# Mutations in a minibinder against an FHA domain-containing protein

The starting design is a 79-residue minibinder that meets its target, an FHA domain-containing protein from Cyanobacteriota, mainly through its fourth strand and second helix. All structures and outcomes here are computed rather than measured, so every effect on binding is a prediction.

Target sequence: MNETSNEFPEAVEEQDKLASSATEPSTNLQNSTPYLLHIQTGEPITLPDNQAAITLGKPNNSAPPDVDLSDLQDSAIISRQHAKIHIETDTYYIEDLGSSNGTYVNNYSVPKAERYEIASGDVIALGKEDKVTFIFKLP

Starting binder sequence: NEEEVLAEKGDARLTLRDGEVTIRFADYTMTVPVEDEEDVRFIKREFEKAVKRYSPDKAEAMLYYVRRKLMIYFRRKRQ

Folding the sequences together gives this model.
Amino acid sequence: MNETSNEFPEAVEEQDKLASSATEPSTNLQNSTPYLLHIQTGEPITLPDNQAAITLGKPNNSAPPDVDLSDLQDSAIISRQHAKIHIETDTYYIEDLGSSNGTYVNNYSVPKAERYEIASGDVIALGKEDKVTFIFKLP
Amino acid sequence: NEEEVLAEKGDARLTLRDGEVTIRFADYTMTVPVEDEEDVRFIKREFEKAVKRYSPDKAEAMLYYVRRKLMIYFRRKRQ
Repeated sequence: MNETSNEFPEAVEEQDKLASSATEPSTNLQNSTPYLLHIQTGEPITLPDNQAAITLGKPNNSAPPDVDLSDLQDSAIISRQHAKIHIETDTYYIEDLGSSNGTYVNNYSVPKAERYEIASGDVIALGKEDKVTFIFKLP
Repeated sequence: NEEEVLAEKGDARLTLRDGEVTIRFADYTMTVPVEDEEDVRFIKREFEKAVKRYSPDKAEAMLYYVRRKLMIYFRRKRQ
């Protein structure tokens, strides 16, 4: 029924009414760089801010990813080359690198090799079932 | 004048006023409209879980943990 979707005009992105109702902290001096807030542990994972692309995944025989997620509890669902965050001036994108279990932004399944725009407060999940979930945060 | 405190622990507070629940973890807050007692009970349960799950200095994580649970809950309820 379209009436239910009017509180959420677009499918996934309009679920952000809960996110937009959250108030920002009064001061955020400790968060000077972008980070992923890992929901399952509550720990921030700082993203390198001096490179145009940041790989997420687990080490393989060739090279480690920029963000190594192998120590997370449910890391088994994470592919070695899972996703990449692209940085273009003030705009951030996430790209799924052919992961086995998918990459999701606000429950939207990001097609492989597509740069999907992300914004502060977006929910990034690696795989399903809310096992590996981050909030993307900008300073 | 009609604010009801549903739960409180340290810097964390859950209140209900005029059909809206306000969730506060220190400086992080969120206000959620509710339609019935089921919504209020669900939010209170997740609020209490968040307070137990994280150390007190993880207020941002507490808020986003609850927010994530509510996003899932309300999506399913509206289907």

The binder's fourth strand runs along target L18 and S21 to P25, with binder T29 pairing backbone to backbone with target T23. The second helix lies across target Y35, L37, V123 and I135, forming salt bridges from E60 to target K137 and from R68 to target D130. Binder R53, Y54 and K58 engage the target stretch from I39 to E43.

## 1. Position 75

The first variant changes R to Q at position 75, in the second helix, where the arginine only grazes target Q15, N106 and N107. It is predicted to lose much of its affinity and is dropped. No reliable binding arrangement emerges. The mutation removes a positive charge, but such faint contacts do not explain so large a loss.

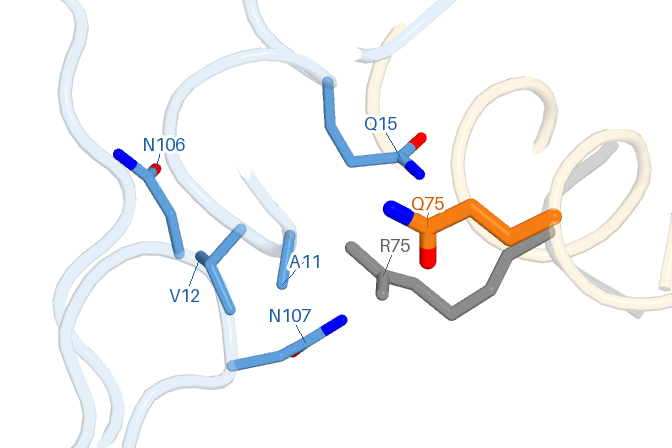
R to Q at position 75, overlaid on the earlier pose near target Q15, N106 and N107, with the old side chain gray, the new one orange and target residues blue. These views use one predicted model apiece and draw its polar contacts as dashes; some don't hold up in repeat predictions, and the text doesn't count them.

## 2. Positions 53, 60 and 78

This variant combines R to Y at position 53, E to D at position 60 and R to M at position 78. R53, in the first helix, hydrogen bonds to the backbone of target Q40. In the second helix, E60 bonds to target Y35 and K137 and rests on L37, while R78 brushes target E7 and F8.

One would expect this variant to bind far more weakly than the starting design, and its placement is uncertain. The shorter aspartate may fall short of its partners, but any of the mutations could be responsible.

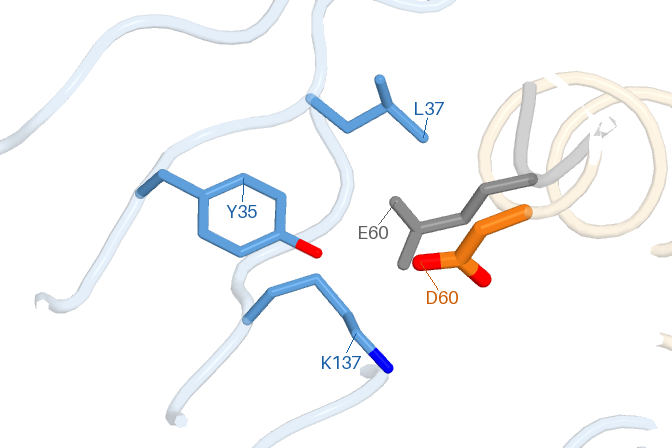
E to D at position 60, overlaid on the earlier pose with target Y35, L37 and K137.

## 3. Positions 54, 58 and 70

The mutations are Y to F at position 54, K to Q at position 58 and L to I at position 70. In the loop between the helices, Y54 hydrogen bonds to the backbone of target I39 and lies against T41 and G42, while K58 pairs with target E43. L70, in the second helix, skims target L18.

Together they make the binder far inferior to the starting design in predicted binding, with no dependable pose. Losing the tyrosine hydroxyl and the lysine charge could weaken the loop's hold, although neither is tested alone.

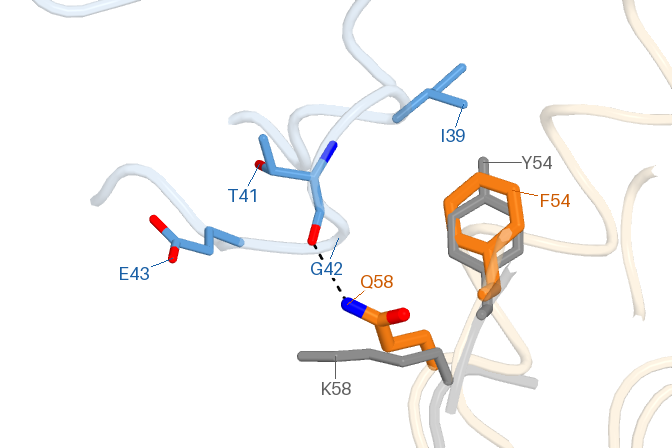
Y to F at position 54 and K to Q at position 58, with target I39, T41, G42 and E43.

## 4. Position 67

Next is R to K at position 67, in the second helix. The arginine leans on target L18 and A19 and hydrogen bonds to the backbone of G121. With this mutation, the binder is modelled to grip the target less well.

Lysine keeps the contacts with L18 and A19 but misses G121. The binder shifts, gaining a contact from M71 to target Q15 but losing others, including the bond from R68 to target N107. Since the charge is unchanged, arginine's reach and hydrogen-bonding geometry probably matter.

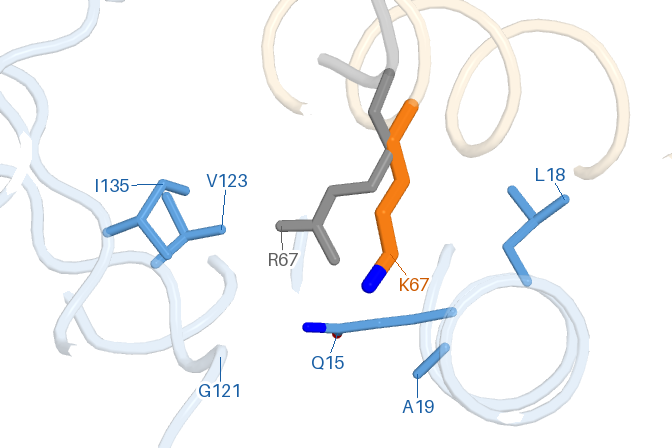
R to K at position 67, with target L18, A19 and G121.

## 5. Position 70

Here the mutation is L to F at position 70, where the leucine has only a glancing contact with target L18. It is predicted to impair binding severely.

Phenylalanine just reaches target F8, and the binder moves. Its Y28 leaves target P25, and its T29 loses the backbone pairing with target T23. The larger ring may be hard to accommodate without displacing the strand.

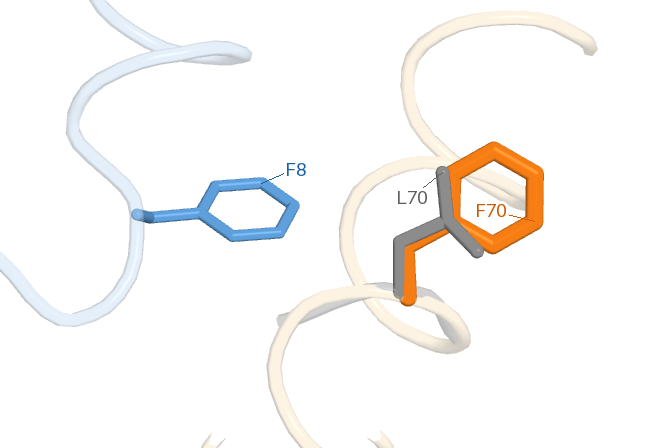
L to F at position 70, with the old binder overlaid on the new pose near target F8.

## 6. Position 60

This variant changes E to W at position 60, replacing the glutamate that hydrogen bonds to target Y35 and forms a salt bridge with K137. Its predicted affinity falls sharply, and no convincing complex forms. Tryptophan is bulky and uncharged, so it likely suits this polar site poorly. Both replacements tried here are consistent with a need for glutamate's charge and length.

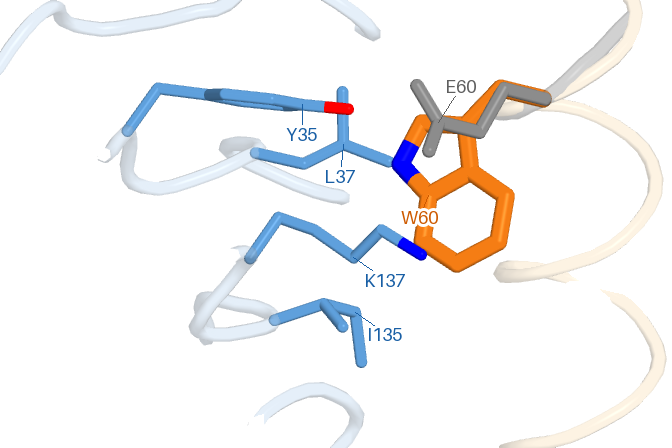
E to W at position 60, overlaid on the earlier pose with target Y35, L37, I135 and K137.

## 7. Position 78

The mutation is R to Q at position 78, at the end of the second helix, where the arginine lightly touches target E7 and F8. One would expect this variant to bind more tightly than the starting design, and it becomes the best design so far.

The glutamine has no lasting partner on the target, but binder M71 gains a contact with target N106. The benefit may be indirect, arising from how the helix settles.

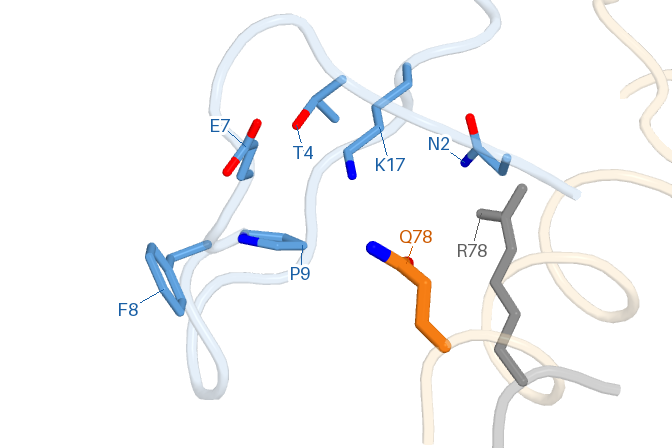
R to Q at position 78, with target E7, F8, P9 and K17.

## 8. Positions 54, 65 and 78

This variant combines Y to L at position 54, Y to H at position 65 and Q to Y at position 78. Y54 bonds to the backbone of target I39 and touches G42. Y65, in the second helix, rests against target I39, and Q78 is free of steady contacts.

In computed binding, the variant is far inferior to the best design so far, and it cannot be placed reliably. Position 54 again loses its hydroxyl, a plausible cause that cannot be separated from the other changes.

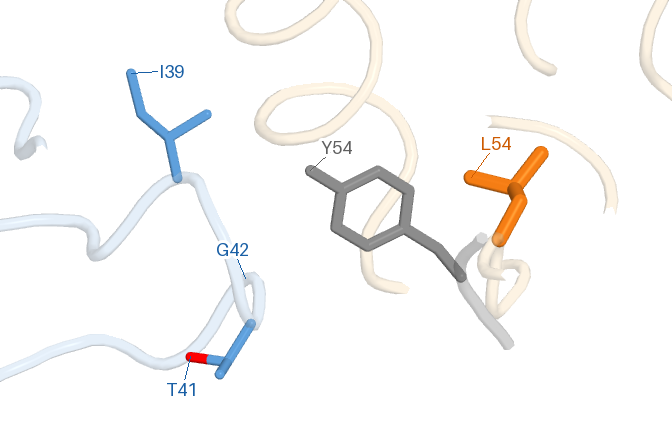
Y to L at position 54, with target I39, T41 and G42.

## 9. Position 53

Next is R to W at position 53, where the arginine hydrogen bonds to the backbone of target Q40. With tryptophan, the binder's predicted grip is far worse, and its pose is unresolved. A rigid ring may fit poorly where a flexible, charged side chain sat.

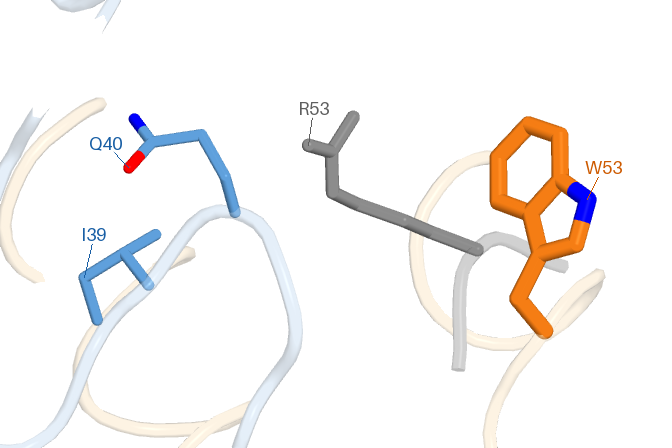
R to W at position 53, overlaid on the earlier pose with target I39 and Q40.

## 10. Position 75

R to Q at position 75 is now made with Q78 present. The arginine still only grazes target Q15, N106 and N107. The mutation is predicted to impair binding, and it is not kept.

Glutamine hydrogen bonds to target N107, but binder M71 loses its contacts with target N106 and V123. In this setting, the new bond apparently does not make up for the lost packing.

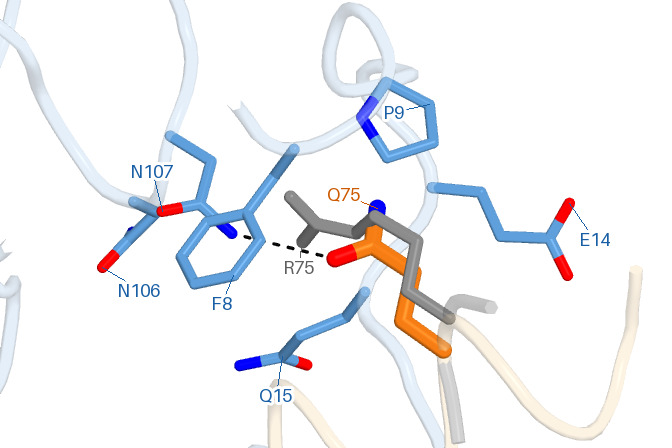
R to Q at position 75, with target Q15, N106 and N107.

## 11. Position 35

The mutation is E to H at position 35, a loop residue with no regular contact with the target. The variant is predicted to keep about the same affinity, and the best design so far stands. Histidine brushes target E14, and binder M71 loses touch with target N106. This position is probably too peripheral to matter much.

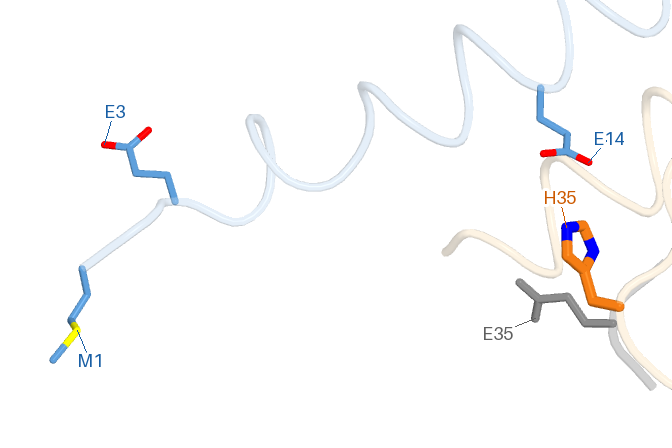
E to H at position 35, with target M1, E3 and E14.

## 12. Position 27

This variant changes D to M at position 27, in the loop before the fourth strand, where the aspartate sits against target P25. One would expect it to bind far more weakly than the best design so far, and no trustworthy pose is found. Aspartate often stabilizes tight turns, so methionine may disturb the loop that positions the strand.

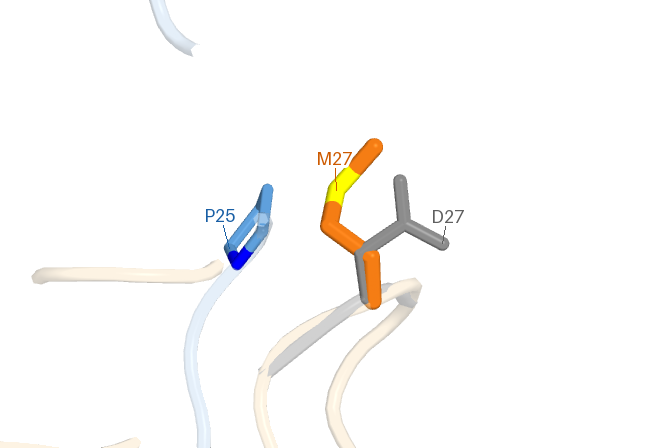
D to M at position 27, overlaid on the earlier pose with target P25.

## 13. Position 75

Here the mutation is R to F at position 75, replacing the arginine that skirts target Q15, N106 and N107. It makes the binder superior in predicted binding, and F75 joins Q78 in the best design so far. The phenylalanine makes no persistent contact with the target, so the contacts leave the gain unexplained.

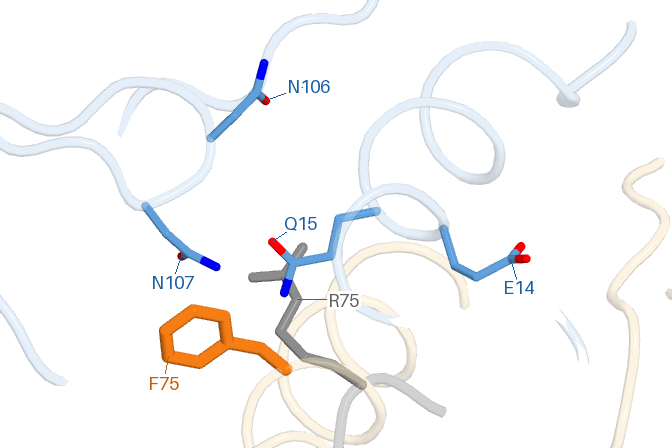
R to F at position 75, with target E14, Q15, N106 and N107.

## 14. Positions 2, 68 and 75

The mutations are E to P at position 2, R to Y at position 68 and F to Q at position 75. Neither E2, near the binder's N terminus, nor F75 has a steady target partner. R68, in the second helix, hydrogen bonds to target N107, lies against V123 and forms a salt bridge with D130. With these changes, the binder is modelled to grip the target better, and all three are carried forward.

P2 stays clear of the target. Y68 covers target V123, D130 and T133 and hydrogen bonds to D130, while Q75 bonds to target N107 and the backbone of N106. As the pose shifts, binder K69 takes over the salt bridge to D130, Y54 settles against target I39 and Y64 meets target E24. Binder R53, Y65 and R67 lose their links to target Q40, I39 and A19, respectively.

No mutation can be credited alone. Q75 was unfavorable twice before, so it may be useful here because Y68 leaves N107 free.

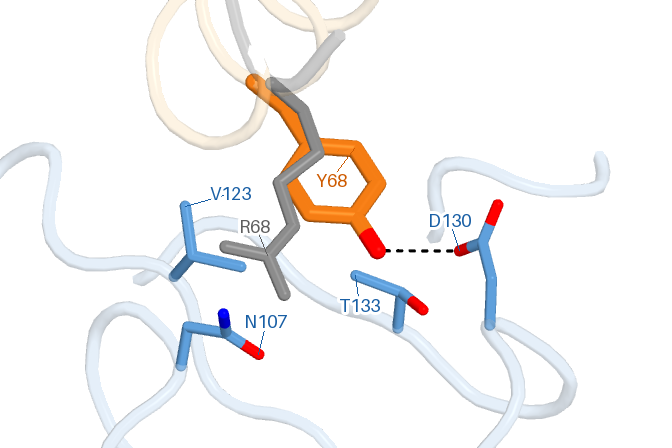
R to Y at position 68, with target N107, V123, D130 and T133.

## 15. Position 53

The mutation is R to F at position 53, where the arginine now only brushes target I39 and Q40. It is predicted to impair binding severely.

Phenylalanine finds no stable partner. Binder Y65 regains target I39, but Y54 loses both I39 and T41. Every variant with an aromatic residue at position 53 has fared badly, perhaps because a ring there unsettles the neighboring Y54.

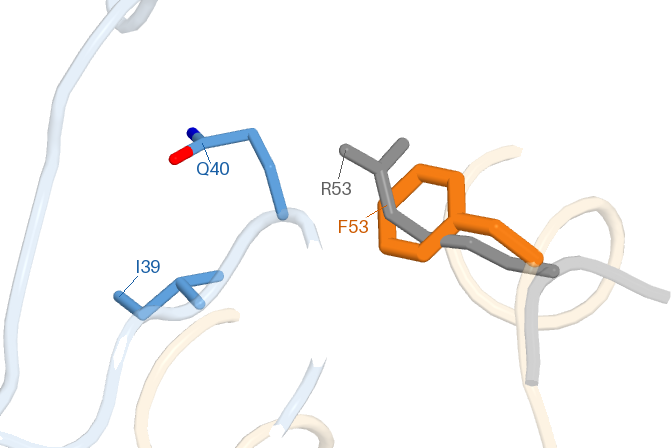
R to F at position 53, with target I39 and Q40.

## 16. Position 61

This variant changes A to Y at position 61, in the second helix, where the alanine sits against target G42. It is predicted to lose much of its affinity, and no credible pose remains. The helix approaches the target backbone closely here, which likely leaves no room for a ring.

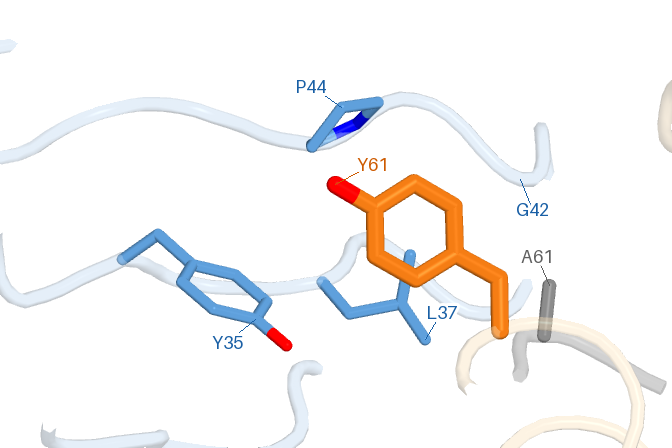
A to Y at position 61, with target Y35, L37, G42 and P44.

## The best design and what the target favors

The best design overall is variant 14, which is predicted to bind far better than the starting design through a confidently modelled interface. It differs from the start by E to P at position 2, R to Y at position 68, and R to Q at positions 75 and 78.

Final binder sequence: NPEEVLAEKGDARLTLRDGEVTIRFADYTMTVPVEDEEDVRFIKREFEKAVKRYSPDKAEAMLYYVRYKLMIYFQRKQQ

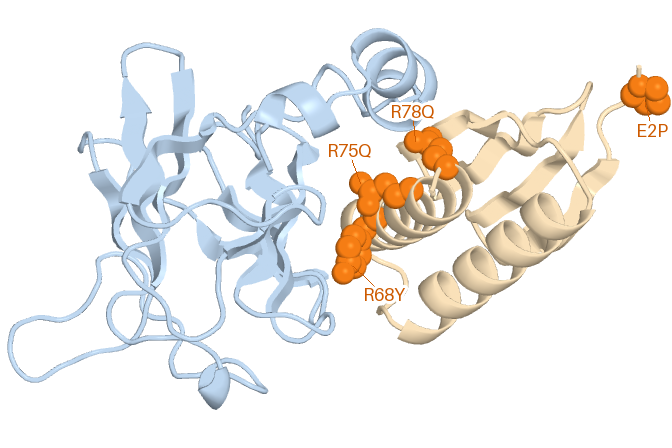
The whole final complex, with the target pale blue, the binder pale orange and side chains that differ from the start as orange spheres.

The predictions favor a binder strand that pairs with target T23 through T29, with D27 and Y28 beside target P25. The target stretch from I39 to E43 appears to suit a hydrogen-bonding tyrosine at binder position 54, a positive charge at 58 and a small residue at 61, with arginine retained at 53.

Along the second helix, they favor glutamate at 60 for target Y35 and K137, tyrosine at 64 over target I135, and arginine at 67 for the backbone of target G121. The target patch of N106, N107, V123 and D130 is well served by binder Y68, K69, M71 and Q75 together, with Q78 reaching target Q15.

The predictions disfavor aromatic rings at binder positions 53, 60, 61 and 70, methionine at 27, lysine at 67, and glutamine at 75 introduced on its own in place of arginine. Even positions with faint target contacts, such as 53 and 70, can have large computed effects on binding.